Biochemist: The target is a C_GCAxxG_C_C family protein, with this sequence: MTLQKEVLATQAVDLFRNGLYCSEAILQVFNKELGLGLNDTAIKMATGFGAGLGASKCCCGSLTGAVMVLSAVKGRTSTEGNVDEVFSLTQELHNEFKKRYKATCCRVLTRSVKWGEPEHHQLCEQYVRGAVEILTDILERESKSAPVKSNG

The starting design is a 92-residue minibinder: GVTDADVSDDEEELALAYLDEALYLIDQANKPSASQADKERSVRDNVRLLRVLRRRDRRAAEALVSTMRELREIRPDDWVVRQTVRGLERAL

A model of the two together, with the target as the first chain:
Amino acid sequence: MTLQKEVLATQAVDLFRNGLYCSEAILQVFNKELGLGLNDTAIKMATGFGAGLGASKCCCGSLTGAVMVLSAVKGRTSTEGNVDEVFSLTQELHNEFKKRYKATCCRVLTRSVKWGEPEHHQLCEQYVRGAVEILTDILERESKSAPVKSNG
Amino acid sequence: GVTDADVSDDEEELALAYLDEALYLIDQANKPSASQADKERSVRDNVRLLRVLRRRDRRAAEALVSTMRELREIRPDDWVVRQTVRGLERAL
């Protein structure tokens, strides 16, 4: 399956513009795209990550929303499950986001605007888009091949 | 002058990591429950933070102060921001 990176990013930005927080927008776009079948309880879990943990201004909900998607695909349900793969992918997502934007905390990412103003929301659209782009690249790579890094 | 190669991505990243803490200290001092003593402590903690950064990387410290001046322009009525910038400028 080929994921349409620009389409997904636009869909997430549209949901964000229409009132969902960045974490909620990203989770809902990928829930639909990947057919994750998340119930209402799982979808609600994204709300508290909005605005950097309920407006605590860290960590960016675009990043944490994308991590929730990786966890839904690769996470575990008990201590018998292995975390190495999902941690590696989460680290890649985090590191690429930080390389692109130089920070992961909302308060740093939005320092050029007043928090809570329309310019704040407009500025954050780029972080929603960027997180979707990075996440999509990871998911597409994982869907096309045997594990990129062998468990050895 | 110093070239862009001398202002590396690592120096920028370091300055932004310190900026995160600096902004956190300001935000805590601006909570409705914060006393005047809390606000003054936040300013002092920010100055201490800058001195640590300056010893580690002078260019990163300069970048932090420059960014904090921009914050003052964005939030000109914020007493904590104004006093923090003043303290940082004196300590730089």

Where do they meet?

Structural biologist: All the structures and binding effects here are predictions; none are measured. The site is rich in positive charge. Along binder helix 1, Glu13, Asp20 and Asp27 form salt bridges with target Lys98, Arg107 and Lys57, respectively. Binder Leu16, Leu23 and Tyr24 cover a patch formed by target Lys102, Arg107 and Val108, while Ile74 on helix 3 rests against target Ser112 and Lys114. Each mutant is compared with the parent sequence, meaning the best design so far.

Biochemist: Is changing binder aspartate 9 to threonine and leucine 16 to serine an improvement or a regression?

Structural biologist: A predicted regression. Asp9 on helix 1 has no stable target contact, but Leu16 lies against target Lys102 and Val108. Small, polar serine probably covers that patch poorly, though the mutant cannot be placed reliably and the substitutions aren't separated.

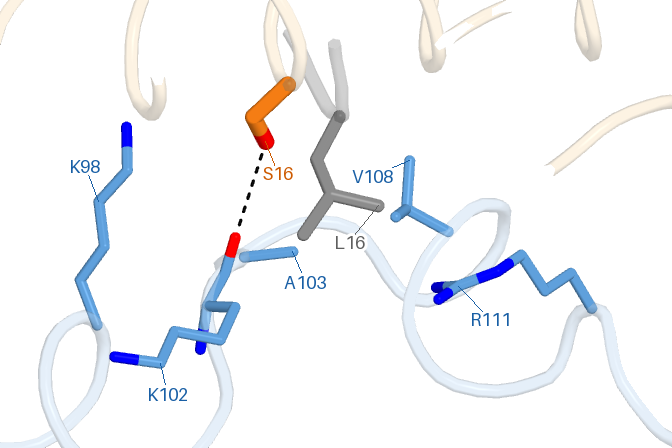
Leucine 16 to serine, with the old side chain gray, the new one orange, and target residues including Lys102 and Val108 blue. Throughout, dashed lines are the polar contacts of just the one model drawn; the discussion ignores those that don't recur across predictions.

Biochemist: What does aspartate 27 to isoleucine do to affinity?

Structural biologist: Predicted affinity falls sharply. Isoleucine cannot replace the aspartate's salt bridge to target Lys57, and no dependable binding arrangement emerges. That suggests the charge pair helps anchor helix 1.

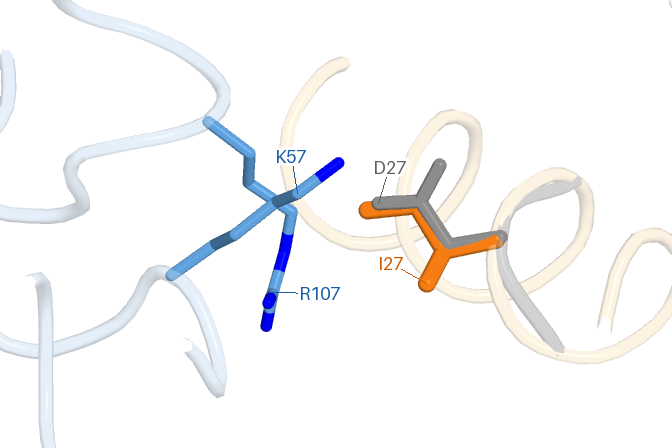
Aspartate 27 to isoleucine, beside target Lys57 and Arg107.

Biochemist: Do aspartate 9 to tyrosine, leucine 19 to lysine and leucine 23 to aspartate leave affinity intact?

Structural biologist: No, computed affinity drops steeply, and the binder's placement becomes uncertain. In the parent sequence, Leu23 sits against target Arg107 and Val108, Leu19 grazes target Val108 and Arg111, and Asp9 has no steady partner. Putting charges around the nonpolar valine may be costly.

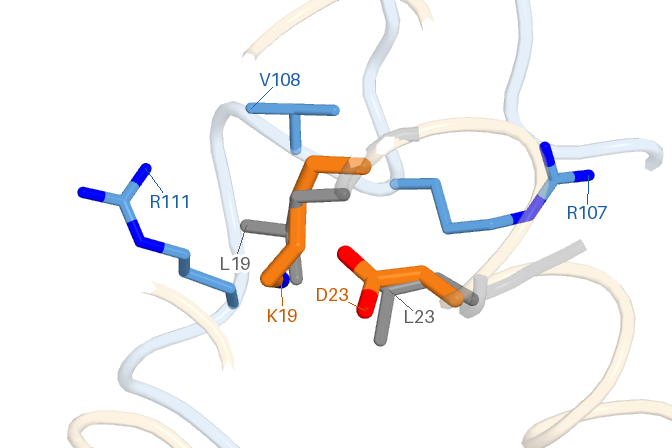
Leucine 23 to aspartate and leucine 19 to lysine, with target Arg107, Val108 and Arg111.

Biochemist: How would alanine 22 to histidine with arginine 75 to tyrosine change engagement?

Structural biologist: It greatly strengthens predicted engagement, and this becomes the parent sequence. Arg75, in a binder loop, has no lasting contact, whereas tyrosine lies against target Lys114 and hydrogen-bonds to the backbone of Trp115. Position 22 on helix 1 engages nothing steadily either way, so tyrosine is the likelier contributor, though it isn't isolated. The gain comes despite binder Asp20 losing its backbone hydrogen bond to target Arg107.

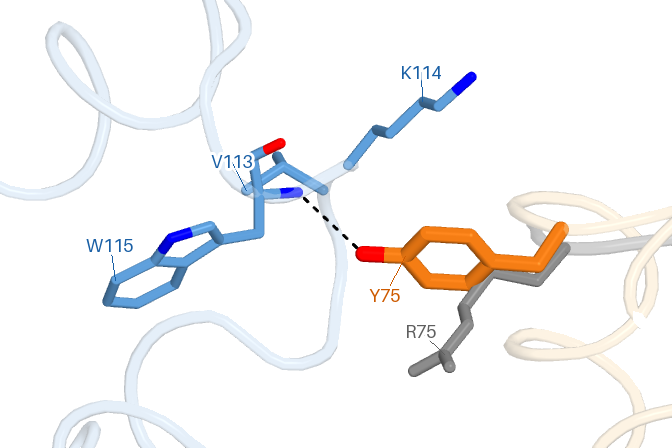
Arginine 75 to tyrosine, with target Val113, Lys114 and Trp115.

Biochemist: With leucine 23 to phenylalanine and threonine 67 to isoleucine, is the binder stronger or weaker?

Structural biologist: Weaker, by prediction. Leu23 now contacts target Arg107, and phenylalanine reaches Val108 and Arg111 as well. Position 67 on helix 3 only brushes target Arg111 before and after. The ring may fit less comfortably, but the contacts alone don't explain the loss.

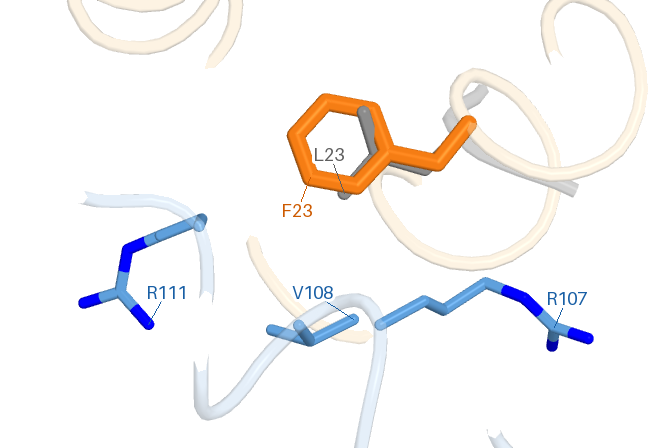
Leucine 23 to phenylalanine, with target Arg107, Val108 and Arg111.

Biochemist: Is isoleucine 74 to methionine with tyrosine 75 to lysine a step forward or back?

Structural biologist: A large predicted step back. Methionine keeps isoleucine's contacts with target Ser112 and Val113 but misses Lys114. Lysine retains neither the tyrosine's packing nor its hydrogen bond to the target backbone. Together they appear to loosen the hold on this target loop.

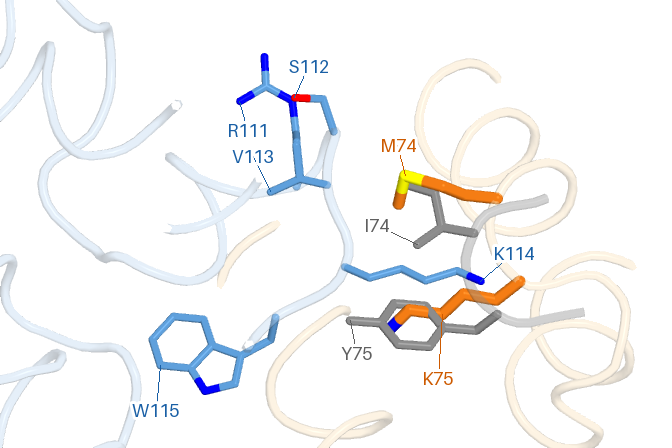
Isoleucine 74 to methionine and tyrosine 75 to lysine, along target Arg111 through Trp115.

Biochemist: How do leucine 23 to glutamate and arginine 48 to glutamate affect affinity?

Structural biologist: Modelled affinity decreases. Glu23 lies against target Arg107 as leucine does, but forms no salt bridge, so it may pay for shedding water with little return. Position 48 on helix 2 has no persistent target contact in either form.

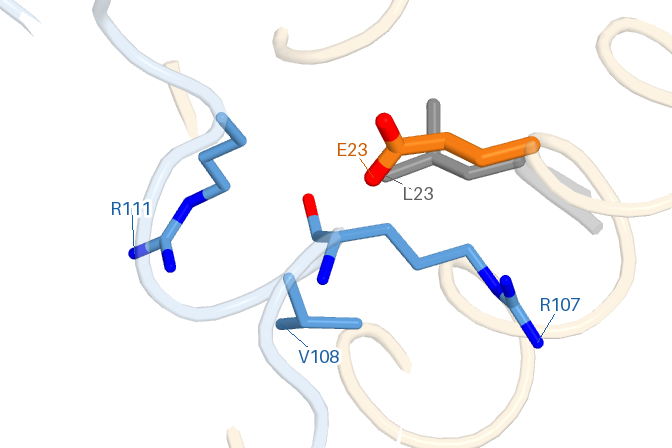
Leucine 23 to glutamate, near target Arg107, Val108 and Arg111.

Biochemist: Does leucine 19 to tryptophan preserve affinity?

Structural biologist: No, it is expected to drop substantially. Leu19 on helix 1 only skims target Val108 and Arg111, yet the mutant has no convincing bound position. I infer that there is too little room for tryptophan's bulky rings.

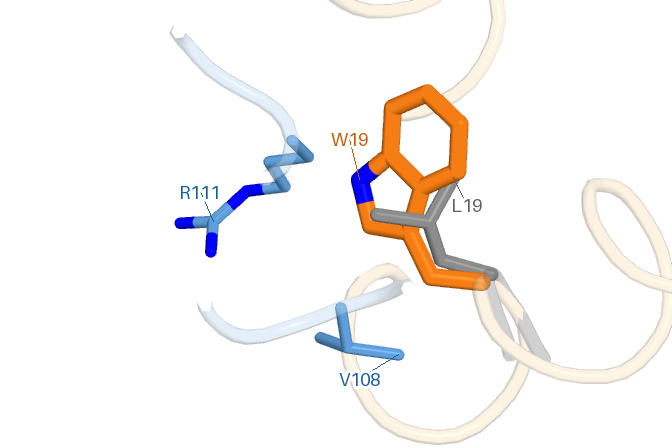
Leucine 19 to tryptophan, with target Val108 and Arg111.

Biochemist: What happens to engagement with threonine 67 to glutamine and isoleucine 74 to leucine?

Structural biologist: Predicted engagement is about the same, so the parent sequence stays. The longer glutamine turns a glancing contact with target Arg111 into packing, while leucine keeps target Ser112 and Val113 but loses Lys114. These changes might cancel, or both might matter little.

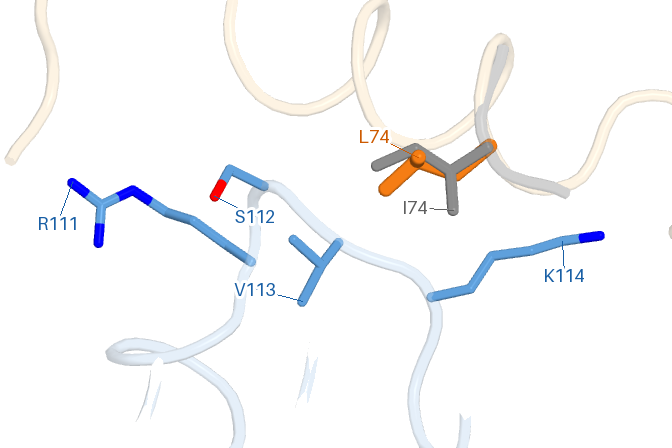
Isoleucine 74 to leucine, with target Ser112, Val113 and Lys114.

Biochemist: Would isoleucine 74 to tyrosine give a stronger or weaker binder?

Structural biologist: A weaker one, as modelled. Tyrosine keeps the packing with target Ser112 and Val113 and hydrogen-bonds to the Ser112 backbone, while binder Leu19 settles against target Arg111. However, position 74 loses target Lys114. The additions apparently don't compensate for isoleucine's fit.

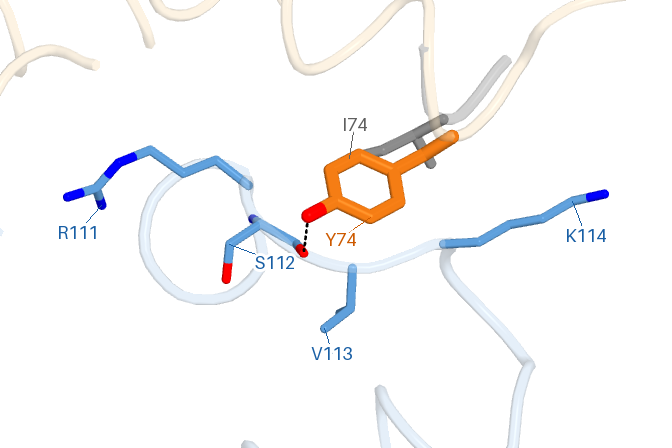
Isoleucine 74 to tyrosine, beside target Arg111 through Lys114.

Biochemist: Is leucine 23 to glutamate on its own an improvement or a regression?

Structural biologist: A large predicted regression. Leucine's packing against target Arg107 gives way to no trustworthy arrangement at all. This position seems to need a nonpolar surface against the arginine more than an opposite charge. The contacts don't explain why the loss is milder alongside arginine 48 to glutamate.

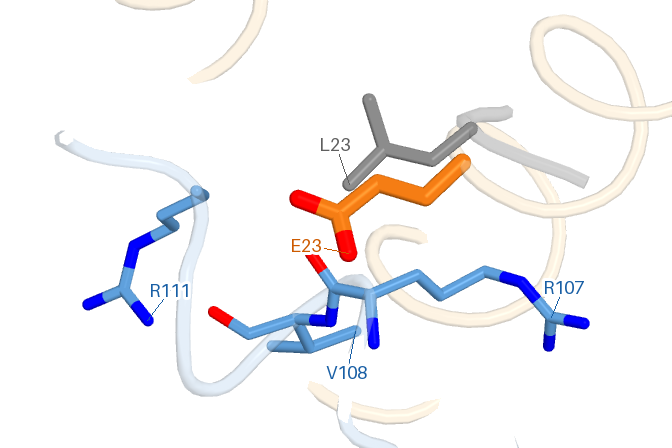
Leucine 23 to glutamate, with target Arg107, Val108 and Arg111.

Biochemist: What is the effect of threonine 3 to glutamine, aspartate 20 to lysine and tyrosine 75 to aspartate?

Structural biologist: Computed affinity decreases greatly, leaving the complex poorly defined. Binder Asp20 nestles against target Cys105 and Val108 and pairs with Arg107, which would probably repel lysine. Aspartate at 75 also removes the ring that covers target Lys114. Thr3, in a binder loop, merely grazes target Arg111, but the blame can't be apportioned.

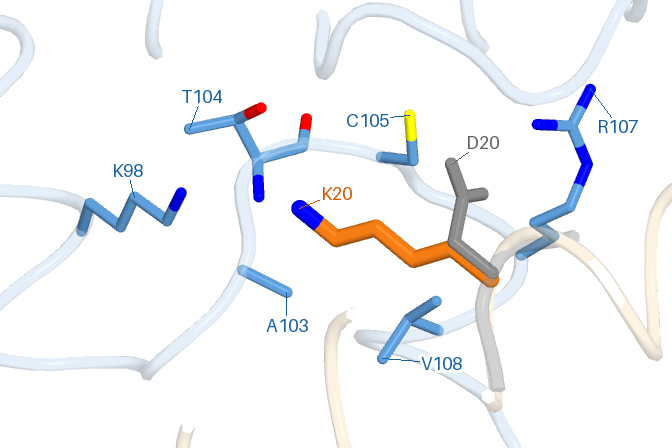
Aspartate 20 to lysine, among target residues including Cys105, Arg107 and Val108.

Biochemist: Do glutamate 12 to tyrosine, leucine 16 to tryptophan and tyrosine 75 to glutamine leave affinity intact?

Structural biologist: No, predicted affinity falls a long way, and the new contacts can't be assigned. In the parent sequence, Glu12 lightly touches target Lys102, and Leu16 fits against that lysine and Val108. Large aromatics may crowd this part of helix 1, while glutamine gives up the ring at target Lys114.

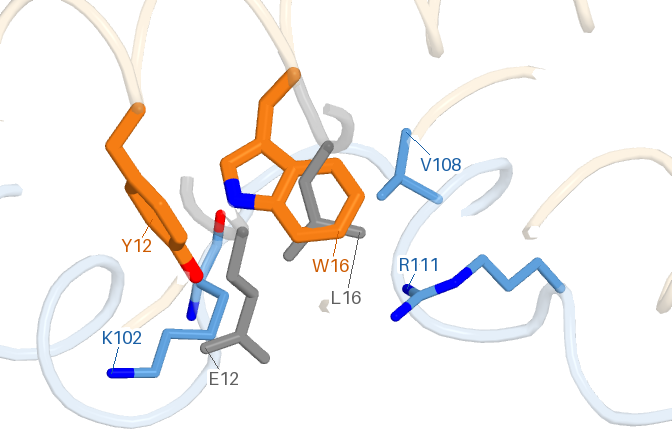
Leucine 16 to tryptophan and glutamate 12 to tyrosine, with target Lys102, Val108 and Arg111.

Biochemist: How would aspartate 4 to leucine change engagement?

Structural biologist: It strengthens modelled engagement and is carried into the parent sequence. Asp4, in the loop near the binder's amino terminus, has no steady partner, while leucine just reaches target Arg111. It may shelter a little of the arginine's carbon chain, though so light a contact is a thin explanation.

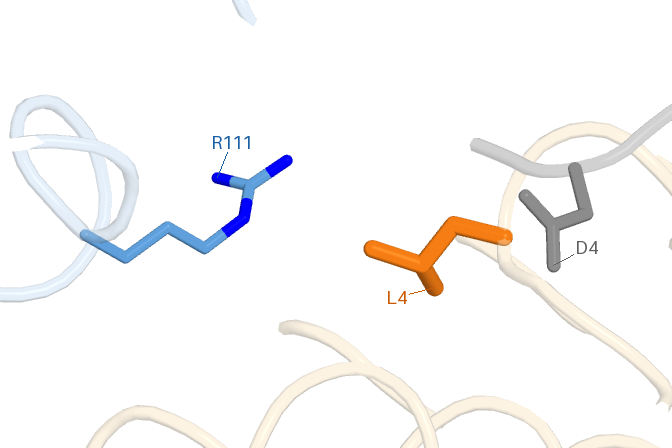
Aspartate 4 to leucine, with target Arg111.

Biochemist: Would leucine 16 to alanine, leucine 19 to arginine and leucine 71 to methionine make it stronger or weaker?

Structural biologist: Much weaker, the prediction says, with no reliable bound structure. Alanine removes most of the side chain that meets target Lys102, and arginine puts positive charge where Leu19 skims target Val108 and Arg111. Either could hurt, and I can't exclude position 71 on helix 3, where leucine brushes that same Arg111.

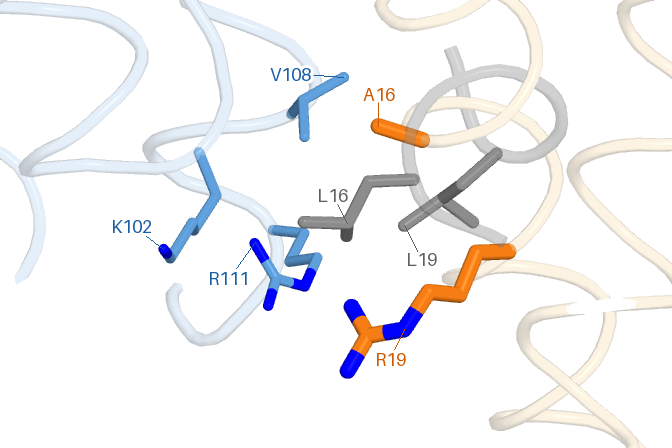
Leucine 16 to alanine and leucine 19 to arginine, with target Lys102, Val108 and Arg111.

Biochemist: Are histidine 22 to alanine, threonine 67 to valine and leucine 71 to phenylalanine an improvement or a regression?

Structural biologist: A predicted improvement, and all three enter the parent sequence. Position 22 still has no steady contact, and 67 and 71 still only graze target Arg111. Elsewhere, binder Glu12 gains packing with target Lys102, and binder Glu13 regains a salt bridge to target Lys98 that the preceding parent's model lacks. Binder Leu23 loses that model's contact with target Val108, and binder Asp27 its salt bridge to target Arg107. The binder may sit a little differently, but no single substitution can be credited.

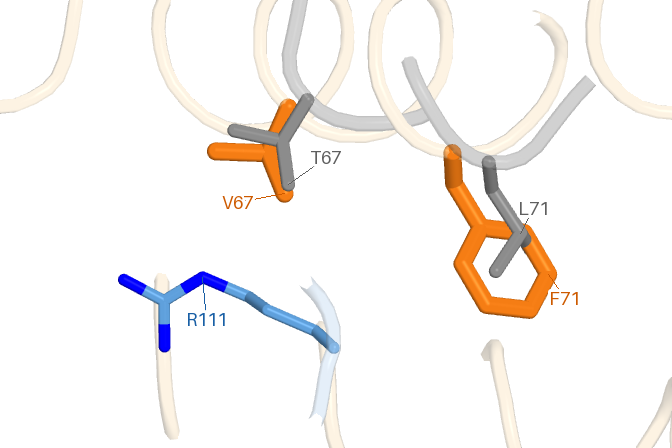
Threonine 67 to valine and leucine 71 to phenylalanine, with target Arg111.

Biochemist: What do leucine 4 to glutamine and glutamate 13 to methionine do to affinity?

Structural biologist: Predicted affinity decreases. Methionine lies against target Lys98 and Lys102 but cannot keep glutamate's salt bridge to Lys98, and binder Glu12 loses its packing with target Lys102. Glutamine also drops leucine's light touch on target Arg111. Either substitution could contribute.

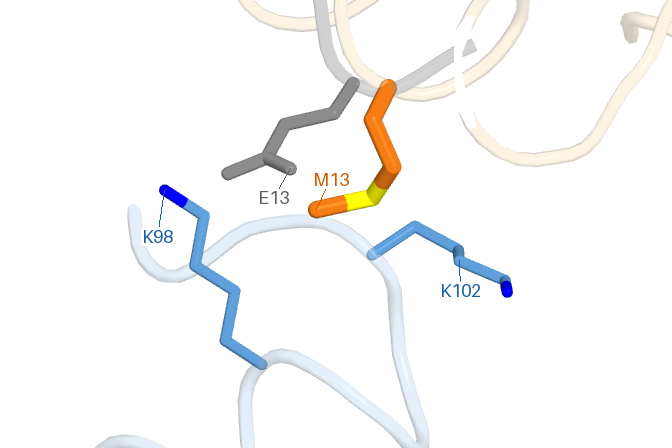
Glutamate 13 to methionine, with target Lys98 and Lys102.

Biochemist: Which design comes out best overall?

Structural biologist: The one carrying aspartate 4 to leucine, threonine 67 to valine, leucine 71 to phenylalanine and arginine 75 to tyrosine, with position 22 back at alanine. It is predicted to bind far better than the start, through a confidently modelled interface. Its sequence is: GVTLADVSDDEEELALAYLDEALYLIDQANKPSASQADKERSVRDNVRLLRVLRRRDRRAAEALVSVMREFREIYPDDWVVRQTVRGLERAL

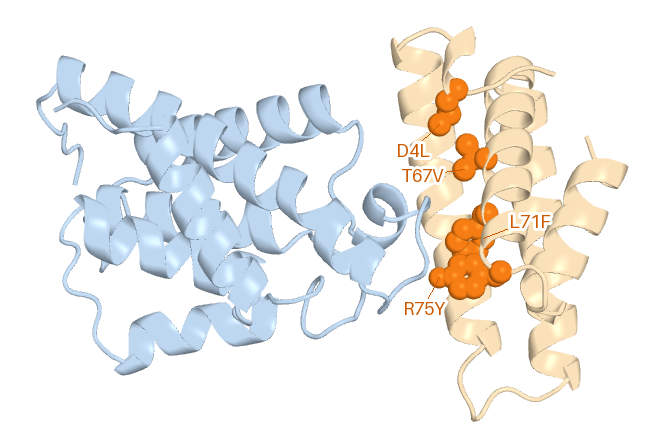
The whole final complex, with the target pale blue, the binder pale orange, and side chains that differ from the start as orange spheres.

Biochemist: So what does this target want from a binder?

Structural biologist: The predictions favor a helix that combines acidic and medium-sized nonpolar side chains. Binder Glu13, Asp20 and Asp27 pair with target Lys98, Arg107 and Lys57, while binder Leu16, Leu23 and Tyr24 cover the patch around target Lys102, Arg107 and Val108, with Leu19 at its edge. Single substitutions support Leu19, Leu23 and Asp27 most directly.

Against the target loop from Ser112 to Trp115, they favor a branched aliphatic residue at binder position 74 and tyrosine at 75, which offers both packing and a hydrogen bond to the backbone. Near target Arg111, they favor binder Leu4, with Val67 and Phe71 supported only as a group with Ala22.

They disfavor tryptophan at 19, glutamate at 23, isoleucine at 27 and tyrosine at 74. Combinations that remove the other salt bridges, resize Leu16, put positive charge at 19 or replace Tyr75 also fare poorly. Although the site is basic, acids seem to suit it where they form salt bridges, and the packing positions between them are best kept nonpolar and close to their present size.